Engineer: The target is a tail assembly chaperone from Caudoviricetes: MAKQPQFTVRDIDGEPIAGDDRLDSSLKYIAAEADGYITNRAQEVVYDARPVALPEESPDEEEDDSAEDRVRS

The starting antibody Fv, numbered sequentially along each chain, is: VH: EVQLVQSGAEVKKPGESLKISCKGSGYTITQLIIGWVRQMPGKGLEWMGMIFPDDSDTRYSPSFQGQVTISADKSITTAYLQWSSLKASDTAMYYCARVRYPEYVFILDPWGQGTLVTVSS VL: DIVMTQTPLSSPVTLGQPASISCRSSQSLVNMAGVNVLSWLQQRPGQPPRLLIYKGSTRFSGVPDRFSGSGAGTDFTLKISRVEAEDVGVYYCMQGVQLPFTFGGGTKVEIK

Co-folded model of the target and the binder:
Amino acid sequence: MAKQPQFTVRDIDGEPIAGDDRLDSSLKYIAAEADGYITNRAQEVVYDARPVALPEESPDEEEDDSAEDRVRS
Amino acid sequence: EVQLVQSGAEVKKPGESLKISCKGSGYTITQLIIGWVRQMPGKGLEWMGMIFPDDSDTRYSPSFQGQVTISADKSITTAYLQWSSLKASDTAMYYCARVRYPEYVFILDPWGQGTLVTVSS
Amino acid sequence: DIVMTQTPLSSPVTLGQPASISCRSSQSLVNMAGVNVLSWLQQRPGQPPRLLIYKGSTRFSGVPDRFSGSGAGTDFTLKISRVEAEDVGVYYCMQGVQLPFTFGGGTKVEIK
């Protein structure tokens, strides 16, 4: 019987590299080291350590001001 | 490059408390995860636990849970290992090591020089 | 806990001859990313351990090419092609696939 973790760490290409039922510092560390992100079972991003892309010509000057200033997709 | 420097050797009596330290240094300060490893005289290596100094999240090996306290002071990039009441069986060499995650694997590099703790009556 | 079993316990070797150390784990050391999470450490007399090999076969920076690692899953081998006097010490395998991290019992390499 397949058991999916509550949280999955994904690398920058979206491939699963780690998982756990707790969203803790070890998973966040793994995500940060891989320049990746963490999804829950609903595939929602709950932690995002991917590099921030610099804004391009269109539409420049857009700002999404969040507490951690991480890339959100 | 990161270097880990541990506090000096200790000679203690049973029942005394002790806190030993592991300080990270280098040109570029990064988030350091510090693990502790025990080596009893003439024996192999035993994982004790680790701490994420940034938020002080701590993971103990079950064998050491409740036996020691691992802590950190992120302002000086220092991790600590402490006992409230030492036993003769705590006589050992204690190493700290940085936990890293290159290429999707956990490794221990670098290691501190070790702190010899001798507990005897 | 993952049990790590090393053989031999002691490996006396004539200078310049090869040495081979085996490490077996009670469970697969392949993580979710498909990588073997197995390290080899060297502890010279009176010194802390140092990393030699990670991912089963990748030499760490500054490690001489006479050290090589092989194997996968549950069976791993460290080889020293030509033992030198500076290679005397105890060698440990370590798994980092799950907590608590665990080590093999060690293999003492010495010159006979």

Analyst: Every structure and effect here is a computed prediction, with no laboratory measurement behind it.

Engineer: With VH Arg59His and VL Met32Ile, does the binder become less sticky toward the target?

Analyst: Yes, it is predicted to be less sticky. VH Arg59 forms a salt bridge with target Asp24, though near the like-charged target Arg22, and VL Met32 rests against target Pro16, Ile17 and Ala18. The variant cannot be placed reliably, so its contacts are unknown, and neither substitution can be blamed alone. The starting design remains our template, the best so far.

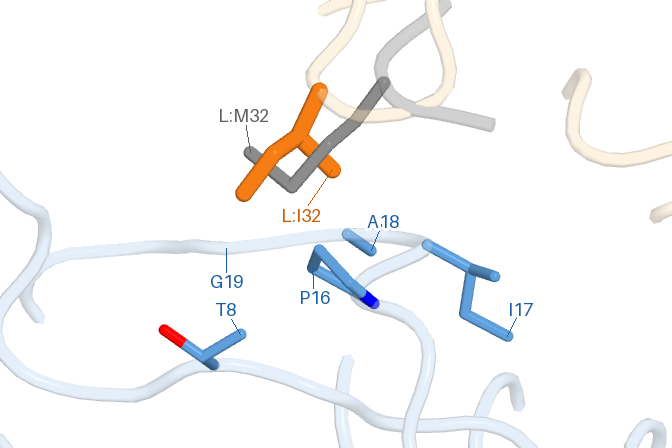
VL Met32Ile is shown near target Pro16, Ile17 and Ala18, with the old side chain gray, the new one orange and target residues blue. In every panel, a dashed line is a polar contact in that particular model; the text goes by what most predictions agree on, which may be fewer bonds.

Engineer: Relative to the template, would VH Arg100Asn with VL Ala33Phe be expected to raise or lower binding?

Analyst: Lower it, most likely. In the template, VH Arg100 grazes target Tyr29 and VL Ala33 sits against target Ile17. No dependable arrangement emerges for the variant, leaving the cause open.

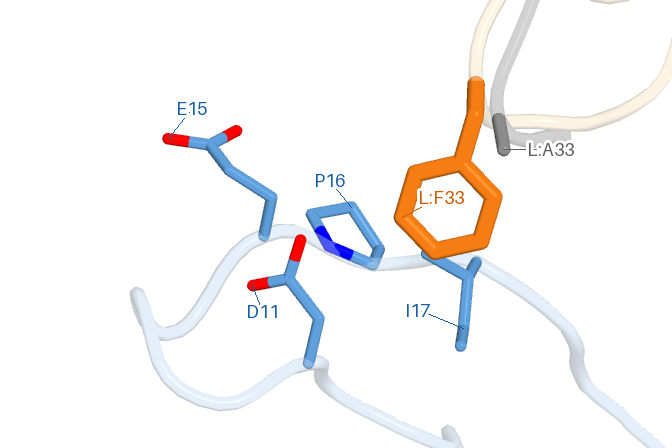
VL Ala33Phe is overlaid on the earlier pose, near target Asp11, Glu15, Pro16 and Ile17.

Engineer: If the binder carried VH Ile33Val, would its binding get stronger?

Analyst: Yes, much stronger in the prediction. This CDR-H1 position lies against target Tyr29 with either side chain. Elsewhere, VH Tyr101 leaves that tyrosine and VH Tyr104 reaches target Ala34. Valine is one carbon smaller, which may let the target helix settle more comfortably. This design becomes the template.

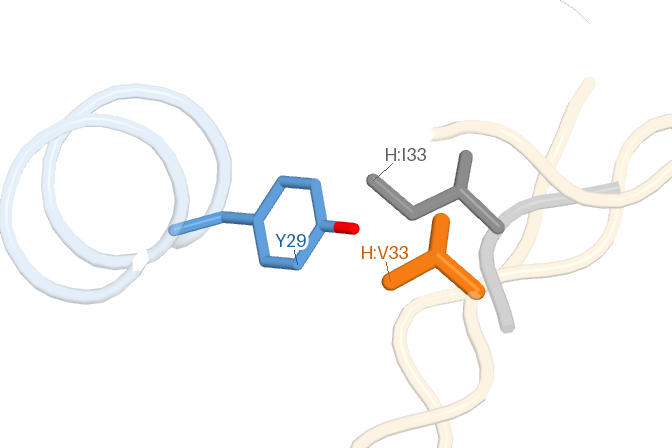
VH Ile33Val is shown beside target Tyr29.

Engineer: Does VH Tyr101Lys leave binding intact?

Analyst: No, it severely impairs predicted binding. The CDR-H3 tyrosine lies against target Ile30 and Glu33, while the lysine variant has no trustworthy placement. Lysine could in principle pair with the glutamate, but the broad ring apparently matters more.

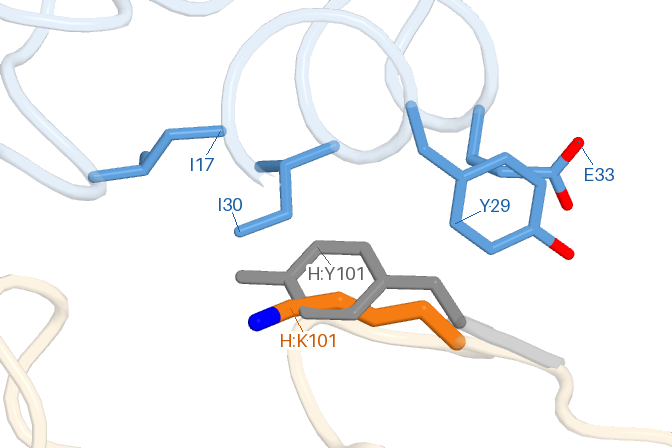
VH Tyr101Lys is overlaid on the earlier pose, near target Ile17, Tyr29, Ile30 and Glu33.

Engineer: Does VL Gly96Ala make the binder less sticky?

Analyst: No, it is modelled as about equally sticky. Neither residue at this CDR-L3 position consistently touches the target, and the added methyl seems tolerated, although VH Tyr104 loses target Ala34. The template keeps glycine.

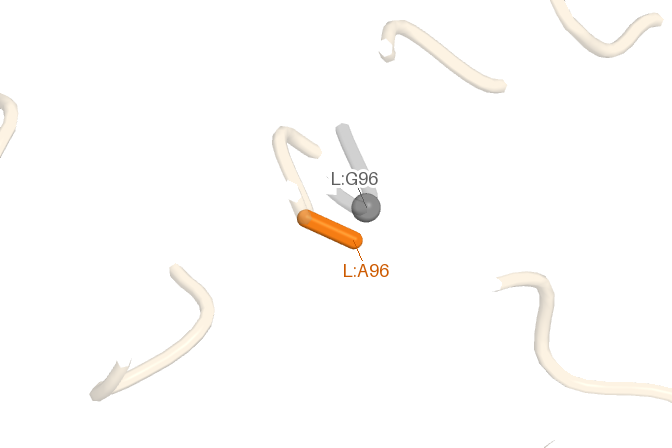
VL Gly96Ala is shown, with no target residue close enough to draw.

Engineer: Would VH Thr28Ile be expected to raise or lower binding?

Analyst: Raise it, most likely. Neither side chain engages the target steadily, but nearby VH Thr30 now meets target Ala32 and hydrogen-bonds to target Glu33. The benefit may therefore come indirectly, through how CDR-H1 sits. The substitution joins the template.

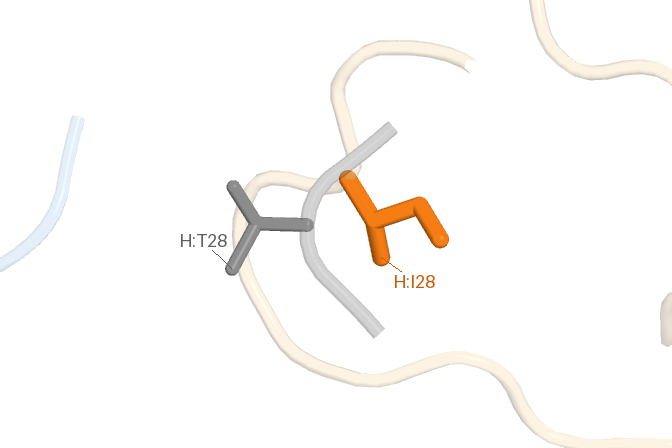
VH Thr28Ile is shown with the old binder overlaid on the new pose and no target residue in range.

Engineer: With VH Phe52Gln, would binding get stronger?

Analyst: No, it is predicted to weaken sharply. This CDR-H2 ring covers target Ser25, Ser26 and Tyr29, and the variant yields no reliable complex. A flexible, polar glutamine probably cannot replace that flat surface against the helix.

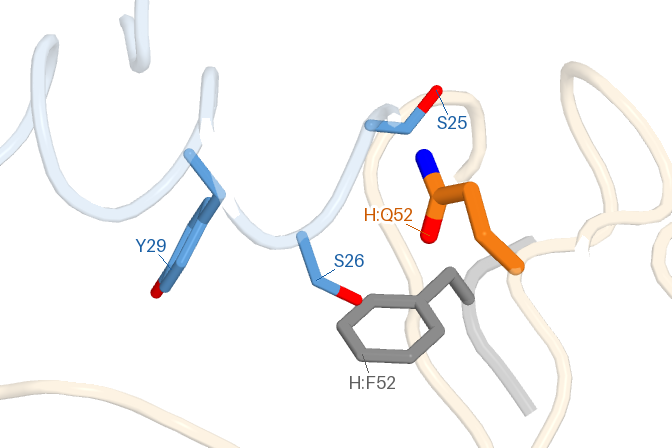
VH Phe52Gln is shown with target Ser25, Ser26 and Tyr29.

Engineer: Does VH Arg100Thr leave binding intact?

Analyst: No, it impairs modelled binding. Both residues only brush target Tyr29 from CDR-H3. VH Tyr104 loses target Ala34, but that also happens harmlessly with VL Gly96Ala, so the contacts do not explain the decline.

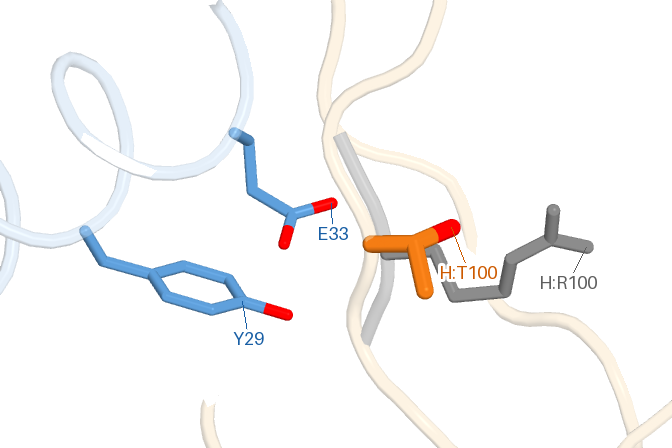
VH Arg100Thr is shown near target Tyr29 and Glu33.

Engineer: With VH Tyr27Phe and VH Tyr104Arg, does the binder become less sticky?

Analyst: Yes, far less sticky by prediction. VH position 27 has no lasting target contact either way. In CDR-H3, Tyr104 hydrogen-bonds to target Asp11 and lies against it, along with target Ile17 and Ala34. Arginine makes a salt bridge to Asp11 and keeps Ile17 but loses Ala34, while VH Thr30 lets go of target Ala32 and Glu33. The new charge pair does not rescue the design, though the two substitutions' effects cannot be separated.

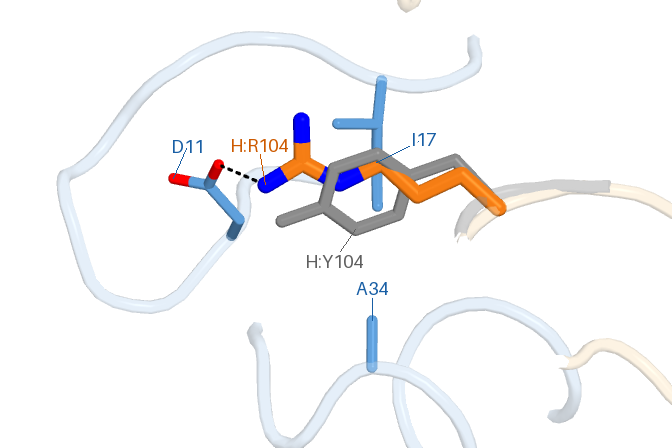
VH Tyr104Arg is shown with target Asp11, Ile17 and Ala34.

Engineer: Would VH Tyr104Ser alone be expected to raise or lower binding?

Analyst: Lower it, most likely. Serine gives up target Asp11 and Ala34 and only skims target Ile17. It retains a hydroxyl, but presumably lacks the reach and surface that the ring provides.

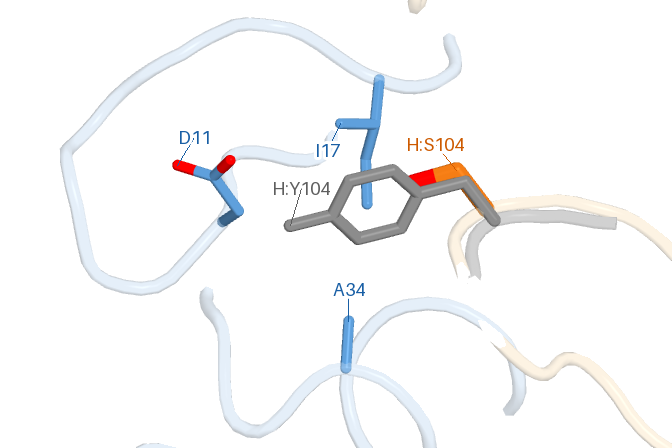
VH Tyr104Ser is shown with target Asp11, Ile17 and Ala34.

Engineer: If the binder carried VH Asp55Leu, would it bind more strongly?

Analyst: No, computed binding weakens greatly. The CDR-H2 aspartate hydrogen-bonds to target Ser25, which leucine's side chain cannot do. VH Thr30 also loses target Ala32 and Glu33, VH Tyr104 loses target Ala34, and VH Arg59 approaches the like-charged target Arg22. VL Met32 picks up target Pro5. Such scattered changes suggest that the aspartate helps orient the whole target.

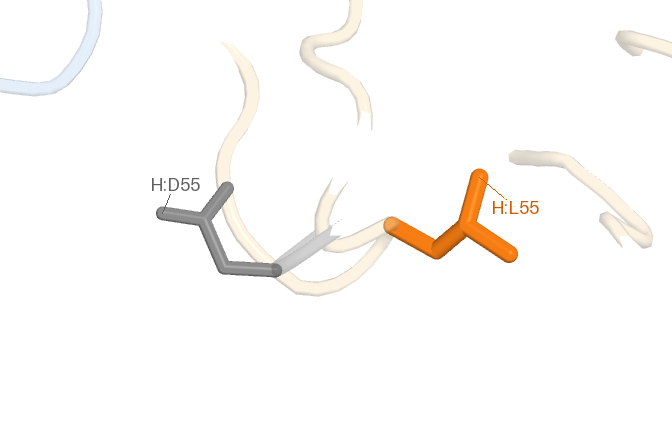
VH Asp55Leu is shown with the old binder overlaid on the new pose and no target residue in range.

Engineer: Do VH Pro102Ile and VL Val35Lys together leave binding intact?

Analyst: Yes, and they are predicted to improve it. Neither position, in CDR-H3 and CDR-L1 respectively, holds a stable target contact before or after. VH Thr30 adds packing against target Glu33, while VH Tyr104 loses target Ala34. Altered loop shape is a possible reason, but neither substitution can take the credit alone. Both enter the template.

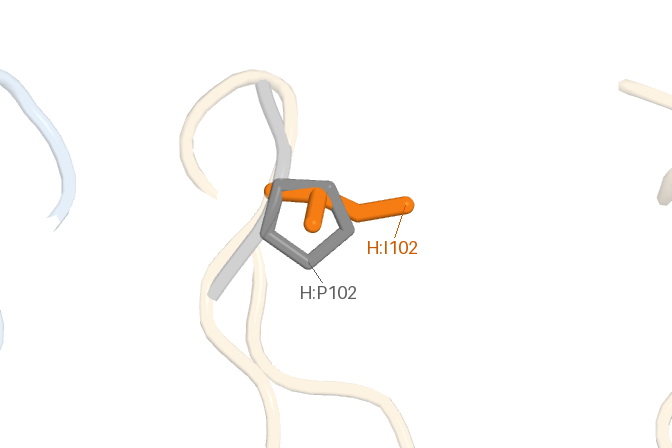
VH Pro102Ile is shown, with no target residue close enough to draw.

Engineer: Does VH Asp57Thr make the binder less sticky?

Analyst: Yes, less sticky in the prediction. Both residues at this CDR-H2 position touch and hydrogen-bond to target Ser25. The only contact lost is between VH Thr30 and target Ala32, so the local contacts offer no clear explanation.

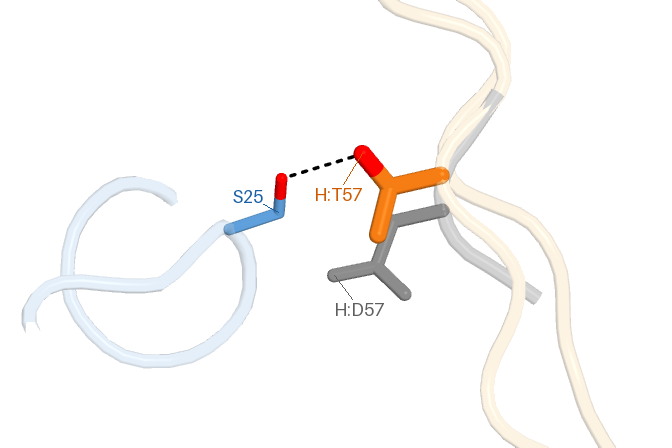
VH Asp57Thr is shown beside target Ser25.

Engineer: Would VL Ala33Phe on its own be expected to raise or lower binding?

Analyst: Lower it, most likely. The CDR-L1 alanine touches only target Ile17, whereas phenylalanine also covers target Pro16 and Ala18. VH Tyr101 gains Ala18 and a hydrogen bond to the Ile17 backbone, and VL Met32 reaches target Pro5. However, VH Tyr101 leaves target Glu33, and VH Tyr104 loses its hydrogen bond and packing with target Asp11. The added bulk seems to displace contacts worth more than those it creates.

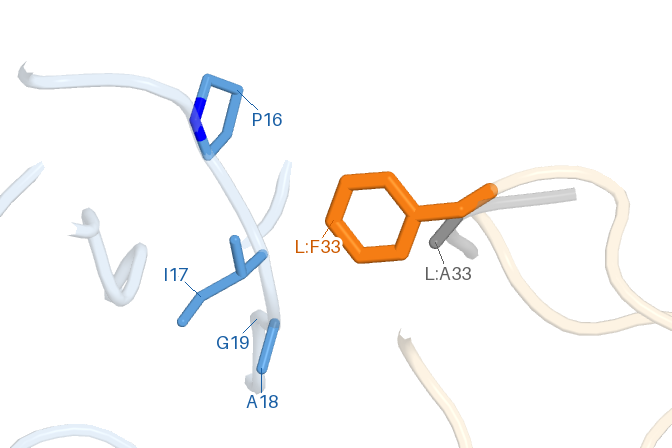
VL Ala33Phe is shown near target Pro16, Ile17, Ala18 and Gly19, with the old binder overlaid on the new pose.

Engineer: If the binder carried VH Arg59His alone, would binding get stronger?

Analyst: No, predicted binding stays about the same. The salt bridge from CDR-H2 to target Asp24 gives way to a glancing contact, so it appears dispensable. That points toward VL Met32Ile as the problem in the earlier pair, though the template has since changed. Arginine stays.

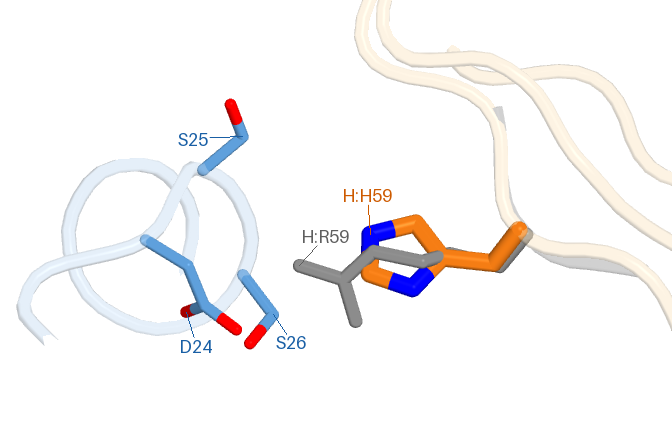
VH Arg59His is shown with target Asp24, Ser25 and Ser26.

Engineer: Does VL Met32Gly leave binding intact?

Analyst: No, it badly impairs modelled binding. The CDR-L1 methionine stretches across target Pro16, Ile17 and Ala18, while glycine hardly reaches the first two. VL Ala33 gains a backbone-to-backbone hydrogen bond with target Ile17, apparently too little to replace the lost nonpolar surface.

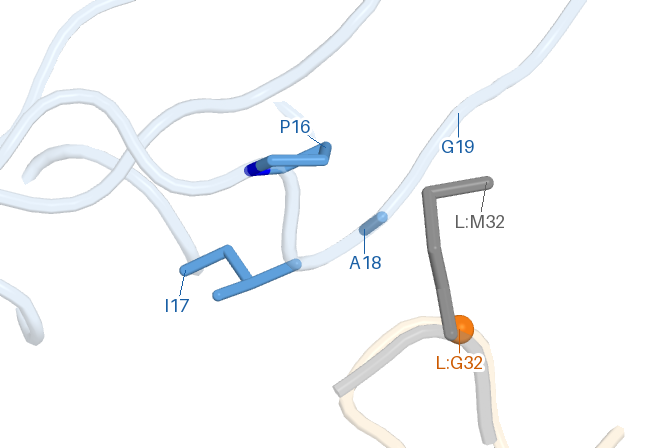
VL Met32Gly is shown with target Pro16, Ile17, Ala18 and Gly19.

Engineer: Which design is best overall?

Analyst: The one carrying VH Thr28Ile, VH Ile33Val, VH Pro102Ile and VL Val35Lys. Its interface is confidently modelled, and it is predicted to bind far better than the start: VH: EVQLVQSGAEVKKPGESLKISCKGSGYIITQLVIGWVRQMPGKGLEWMGMIFPDDSDTRYSPSFQGQVTISADKSITTAYLQWSSLKASDTAMYYCARVRYIEYVFILDPWGQGTLVTVSS VL: DIVMTQTPLSSPVTLGQPASISCRSSQSLVNMAGKNVLSWLQQRPGQPPRLLIYKGSTRFSGVPDRFSGSGAGTDFTLKISRVEAEDVGVYYCMQGVQLPFTFGGGTKVEIK

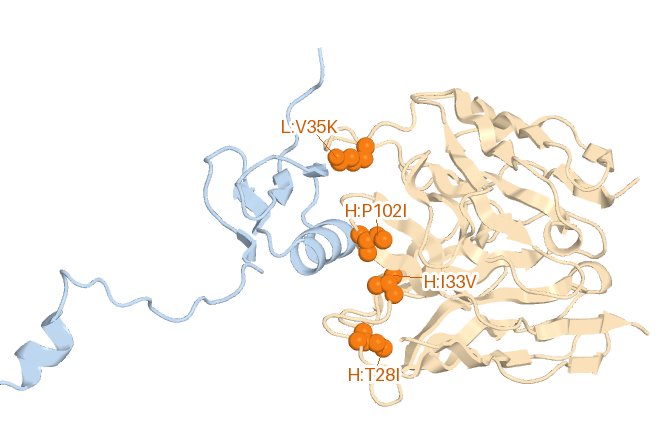
The whole final complex is shown with the target pale blue, the binder pale orange and side chains that differ from the start as orange spheres.

Engineer: What does this target want from a binder?

Analyst: The predictions favor aromatic rings against the target helix from Ser25 to Glu33, at VH Phe52 and Tyr101. VH Phe106 lies there too, though no substitution tests it. Beside target Tyr29, valine suits VH position 33 better than isoleucine, and at target Ser25 the aspartates at VH 55 and 57 are preferred. VH Tyr104 spans target Asp11 and Ile17, while the target's Pro16 to Ala18 stretch favors a long, nonpolar VL Met32 beside a small VL Ala33.

Away from direct contact, the predictions favor VH Ile28, which accompanies VH Thr30 reaching target Glu33, and the pair VH Ile102 and VL Lys35. They tolerate histidine at VH 59, but argue against trading the rings for nonaromatic polar residues, putting leucine at VH 55, replacing VH Arg100, stripping the side chain from VL 32 or adding a bulky ring at VL 33.